# Editing a minibinder against Cys-tRNA(Pro)/Cys-tRNA(Cys) deacylase

The target is Cys-tRNA(Pro)/Cys-tRNA(Cys) deacylase.

Target sequence: MNTSKTNAMRILDKAHIPYTIIEYDNKDGKIHGNAVAVKINKPPEMVFKTLVTQSKDNLFIFVIPVGAELDLKKAAKAAGEKKLELLPVNELQKWTGYIRGGCSPIGMKKLYPTFIDQDAMSLETMIVSAGKIGMQVELSPSQLVEVTRAISTSLVHDTESVDDHGDTI

Starting binder: QEDAFRRFWAFMWNYANKNPDDRDDVAQFIQEYARLLNQPPSEERDRALTALAKEFLRKFLGIDAQ

All structures and binding outcomes here are computed, and none comes from an experiment.

## Around target Arg149

Problem: What does methionine do in place of the binder's Ala34, which grazes target Arg149 and Ala150?

Solution: It is predicted to be harmful, so the starting binder remains the working design. The model can no longer place the binder with confidence, perhaps because a long side chain has no room here.

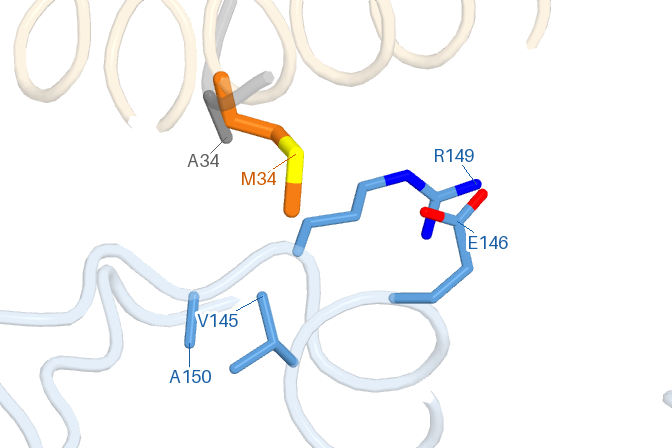
Methionine in place of Ala34 near target Arg149 and Ala150, with the old side chain gray, the new one orange and target residues blue. Here and below, any dashes link polar atoms that lie close in one sampled model; a bond that most other predictions lack is treated as absent in the text.

Problem: The binder's Trp9 rests on target Pro113, Phe115 and Ile151. How does tyrosine fare in its place?

Solution: Predicted binding is far stronger, and this becomes the working design. Tyr9 keeps all three contacts and adds hydrogen bonds to the backbone of target Thr114 and Arg149. Its ring probably suits the nonpolar patch while its hydroxyl reaches the polar groups alongside. Elsewhere, binder Gln31 gains a hydrogen bond to target Arg149, and binder Asn17 leaves target Lys110.

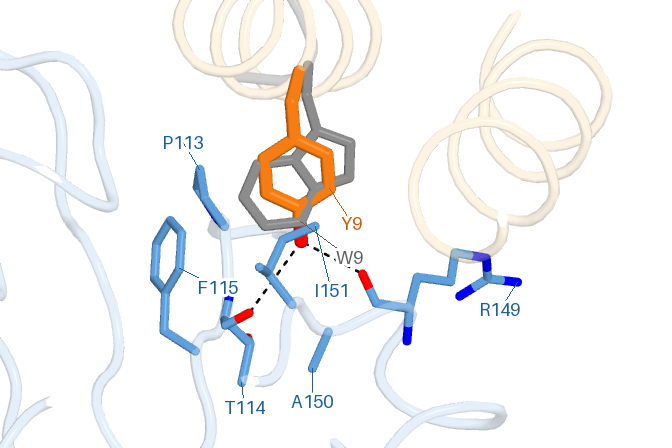
Tyrosine in place of Trp9, with target Pro113, Thr114, Phe115, Arg149 and Ile151.

Problem: What about leucine in place of the binder's Ala27, which lies against target Arg149 and hydrogen-bonds to it through its own backbone?

Solution: The edit is predicted to be helpful and is carried forward. Leu27 keeps both interactions and also reaches target Leu111, so the gain may come from burying more nonpolar surface.

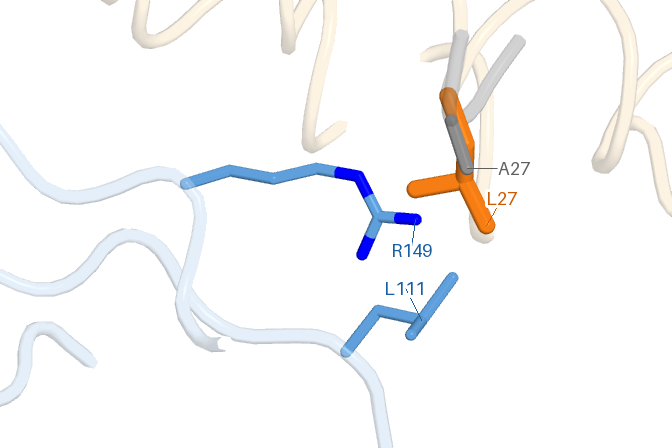
Leucine in place of Ala27, with target Leu111 and Arg149.

## The edge near target Gly80

Problem: The binder's Asp3 only brushes target Lys77. What happens with arginine in its place?

Solution: Predicted binding is stronger, and Arg3 joins the working design. It settles against target Gly80. With target Glu81 nearby, shedding a negative charge may matter more than the new contact.

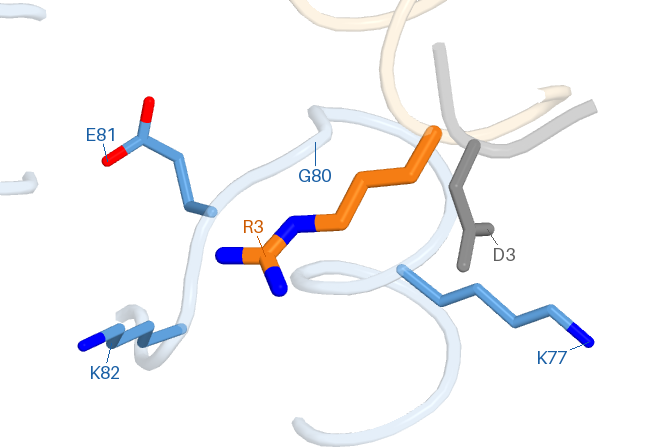
Arginine in place of Asp3, with target Lys77, Gly80, Glu81 and Lys82.

## The surface from target Leu111 to Phe115

Problem: How does isoleucine do in place of the binder's Trp13, which covers target Leu111, Tyr112, Pro113 and Arg149?

Solution: It is predicted to be helpful and is kept. Ile13 holds the first three contacts but gives up target Arg149, and binder Leu27 loses its backbone hydrogen bond to that residue. The contacts alone don't explain the gain, though a smaller side chain may fit more comfortably.

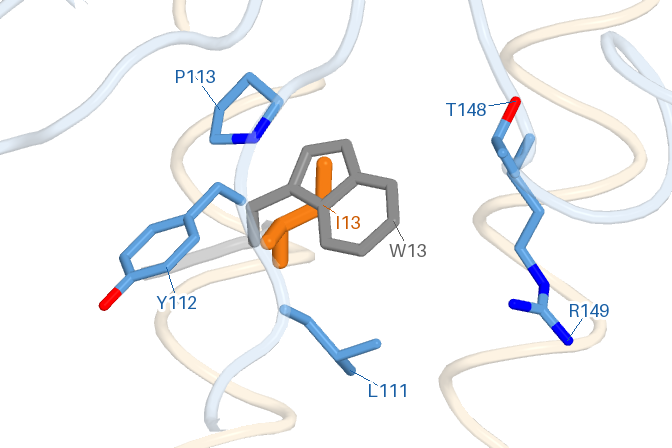
Isoleucine in place of Trp13, with target Leu111, Tyr112, Pro113 and Arg149.

Problem: Binder Tyr9 touches target Pro113, Phe115 and Ile151 and hydrogen-bonds to the backbone of Thr114 and Arg149. What does serine do in its place?

Solution: Predicted binding is weaker, so Tyr9 stays. Ser9 makes no lasting contact with the target, probably because its hydroxyl sits on too short a side chain. New contacts from binder Arg6 to target Ile151 and binder Ala34 to target Arg149 don't make up the loss.

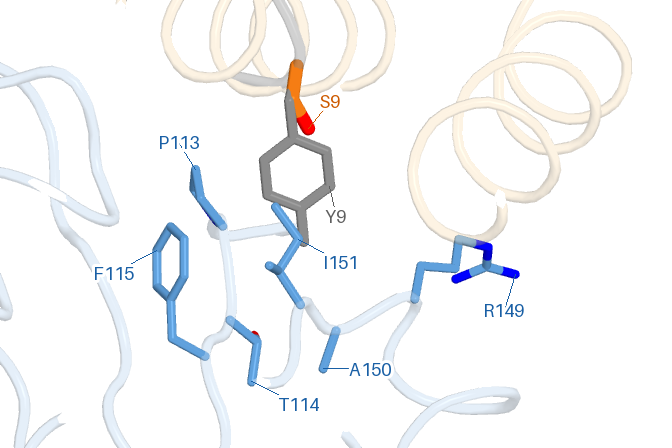
Serine in place of Tyr9, with target Pro113, Thr114, Phe115, Arg149 and Ile151.

Problem: And tryptophan in place of Tyr9, with those same ring contacts and hydrogen bonds in play?

Solution: This reversal is predicted to be harmful and is dropped. Trp9 covers target Pro113, Phe115, Ile151 and also Ala150, but makes neither hydrogen bond. Extra surface apparently cannot replace a well-placed hydroxyl.

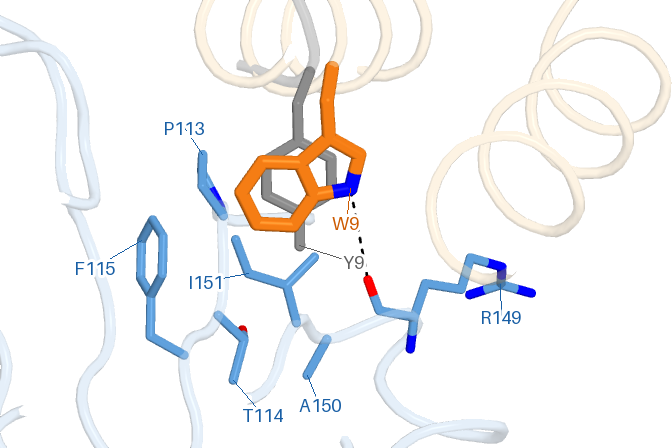
Tryptophan in place of Tyr9, with target Pro113, Phe115, Ala150 and Ile151.

## Along the rim

Problem: What follows from lysine in place of the binder's Arg23, which leans on target Leu111?

Solution: The edit is predicted to be harmless, but with no gain Arg23 stays. Lys23 keeps the positive charge while hardly reaching target Leu111, which suggests that this contact contributes little.

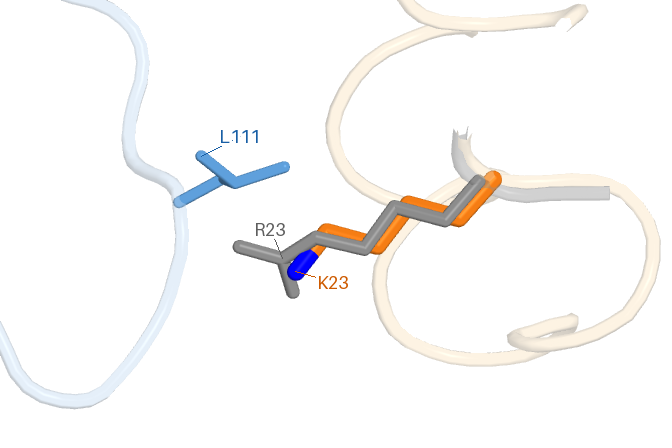
Lysine in place of Arg23, with target Leu111.

Problem: In the working design, Arg3 rests on target Gly80 and also hydrogen-bonds to its backbone. How does tyrosine fare in its place?

Solution: Predicted binding is about the same, and Arg3 is retained. Tyr3 only skims target Gly80, so neither the hydrogen bond nor the positive charge seems essential.

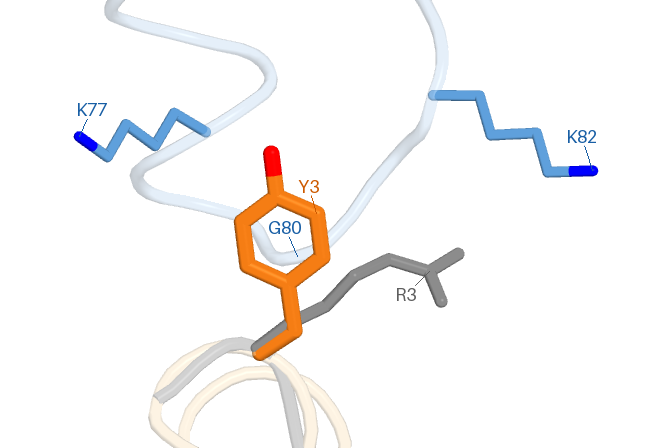
Tyrosine in place of Arg3, with target Lys77, Gly80 and Lys82.

Problem: What does valine do in place of the binder's Ile30, which sits against target Arg149?

Solution: It is predicted to be harmless, and the working design is unchanged. Val30, one carbon smaller, still meets target Arg149. Either branched side chain seems able to supply this contact.

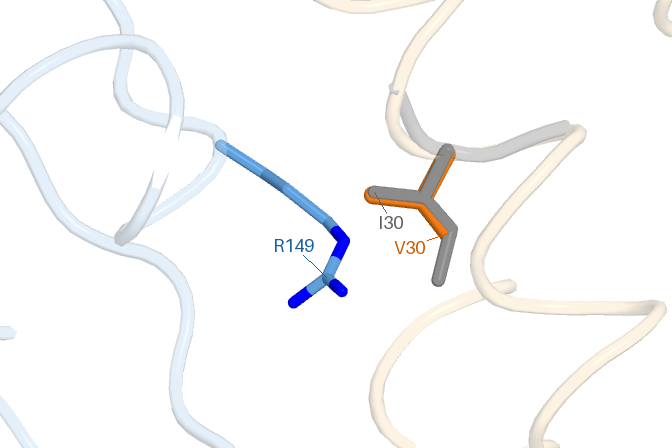
Valine in place of Ile30, with target Arg149.

Problem: The binder's Arg7 touches target Gly80, hydrogen-bonds to its backbone and forms a salt bridge with target Glu81. What happens with leucine in its place?

Solution: Predicted binding holds level, and Arg7 stays. Leu7 keeps only the contact with target Gly80, while binder Arg6 picks up target Ile151. The lost polar bonds may be worth little at an edge where water competes for them.

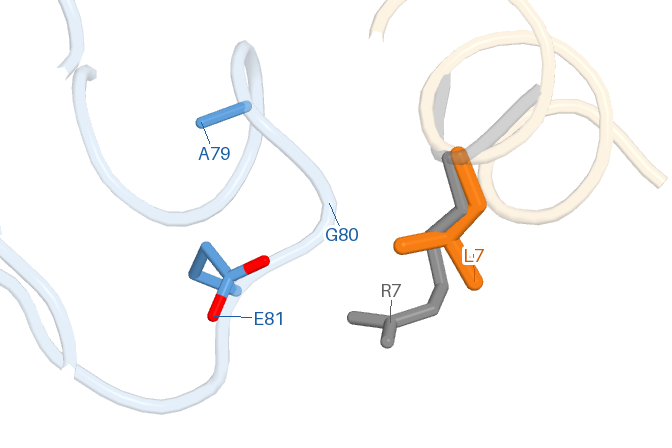
Leucine in place of Arg7, with target Ala79, Gly80 and Glu81.

Problem: What about glycine in place of Arg3, the binder residue resting on and hydrogen-bonded to target Gly80?

Solution: This is predicted to be harmless, though it isn't adopted. Gly3 scarcely meets target Gly80, and binder Arg7 loses its salt bridge to target Glu81. Since even glycine serves, the earlier gain here probably came from removing aspartate.

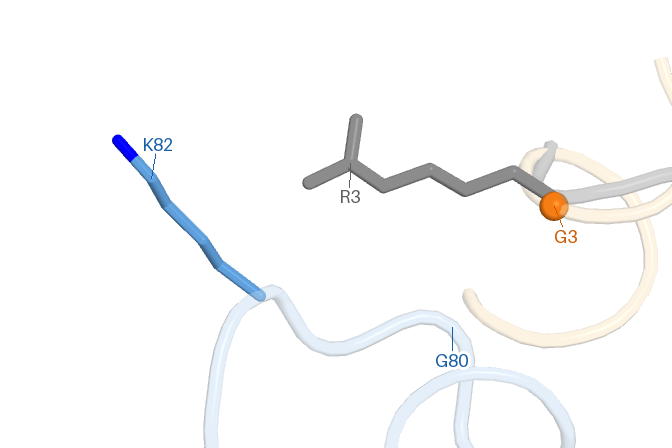
Glycine in place of Arg3, with target Gly80 and Lys82.

## Around target Pro113 and Ile151

Problem: How does threonine do in place of binder Tyr9, which spans target Pro113, Phe115 and Ile151 and bonds to the target backbone?

Solution: The edit is predicted to be harmful and is set aside. Thr9 just brushes target Ile151. Like serine, it offers a hydroxyl but seems to lack the reach and packing surface of tyrosine's ring.

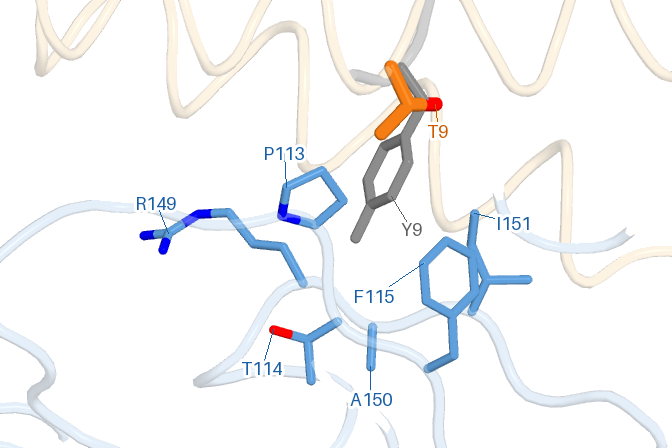
Threonine in place of Tyr9, with target Pro113, Thr114, Phe115, Arg149 and Ile151.

Problem: The binder's Ile13 contacts target Leu111, Tyr112 and Pro113. What does histidine do in its place?

Solution: Predicted binding is much the same, so Ile13 remains. His13 keeps all three contacts. Binder Arg6, Ala10 and Ala34 gain contacts with target Ile151, Phe60 and Arg149 respectively, while binder Gln31 loses its hydrogen bond to Arg149. Moderate size may count for more here than polarity.

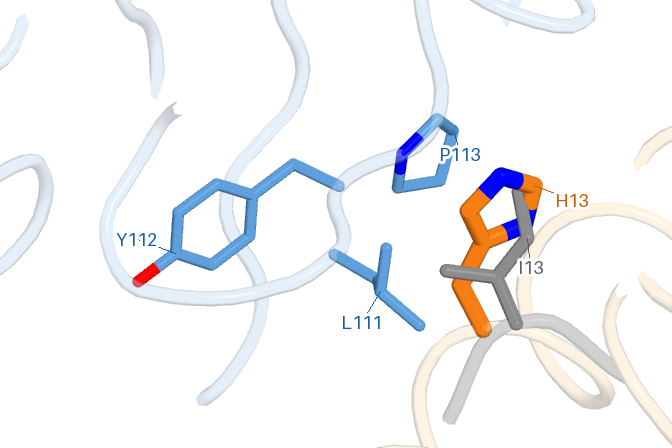
Histidine in place of Ile13, with target Leu111, Tyr112 and Pro113.

Problem: What comes of glycine in place of the binder's Ala34, which lightly touches target Arg149, Ala150 and Ile151?

Solution: Predicted binding is weaker, and Ala34 is kept. Gly34 has only a faint contact with target Ile151. Alanine's methyl may fill a small gap, and glycine also tends to destabilize a helix.

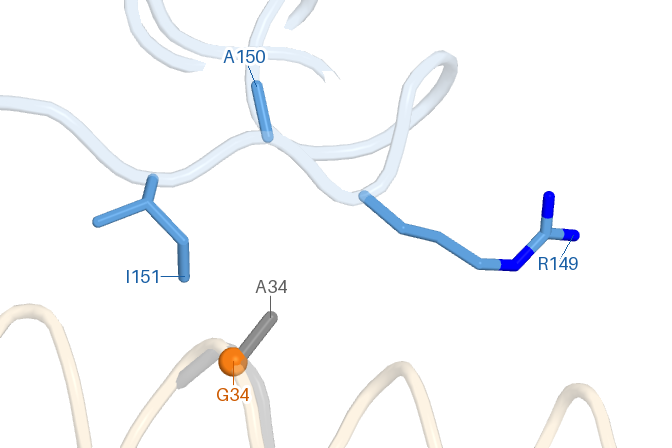
Glycine in place of Ala34, with target Arg149, Ala150 and Ile151.

## The loop at target Gly80

Problem: How does histidine fare in place of binder Arg3, which touches target Gly80 and bonds to its backbone?

Solution: It is predicted to be harmless, and Arg3 stays. His3 rests on target Gly80 without the hydrogen bond, which fits a position that accepts many side chains other than the original aspartate.

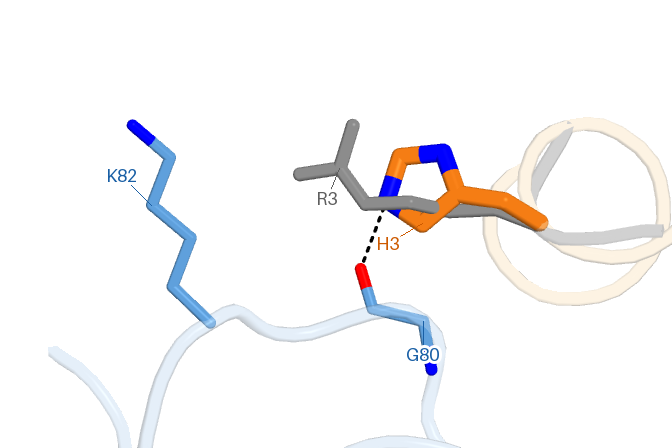
Histidine in place of Arg3, with target Gly80 and Lys82.

## What this target wants

The best design carries arginine in place of Asp3, tyrosine in place of Trp9, isoleucine in place of Trp13 and leucine in place of Ala27. Its predicted binding is far stronger than the starting binder's, and the interface is modelled with confidence.

Final binder: QERAFRRFYAFMINYANKNPDDRDDVLQFIQEYARLLNQPPSEERDRALTALAKEFLRKFLGIDAQ

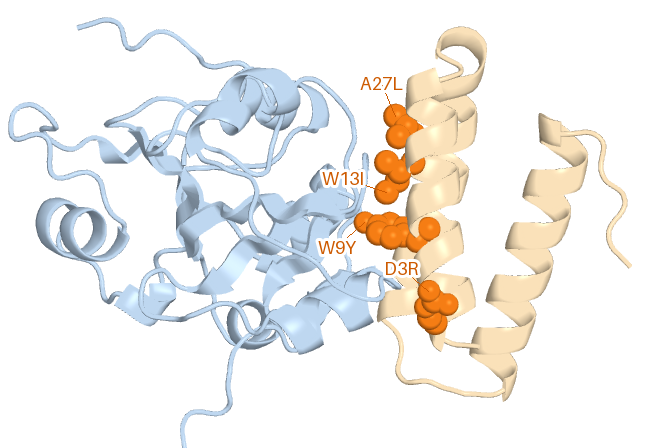
The final complex, with the target pale blue, the binder pale orange and the changed side chains as orange spheres.

Above all, the predictions favor tyrosine at binder position 9, covering target Pro113, Phe115 and Ile151 while hydrogen-bonding to the backbone of Thr114 and Arg149. They also favor a medium side chain at 13, isoleucine or histidine, against target Leu111 to Pro113. Beside target Arg149, they prefer leucine at 27, isoleucine or valine at 30 and alanine at 34.

Binder Asn17, Gln31 and Asn38 hydrogen-bond to the target backbone and binder Leu37 rests on target Ile151, but none of these was varied. Binder positions 3, 7 and 23 tolerate substitutions with little predicted effect.

The choices the predictions steer away from are aspartate at 3, tryptophan at 9 or 13, serine or threonine at 9, and methionine or glycine at 34.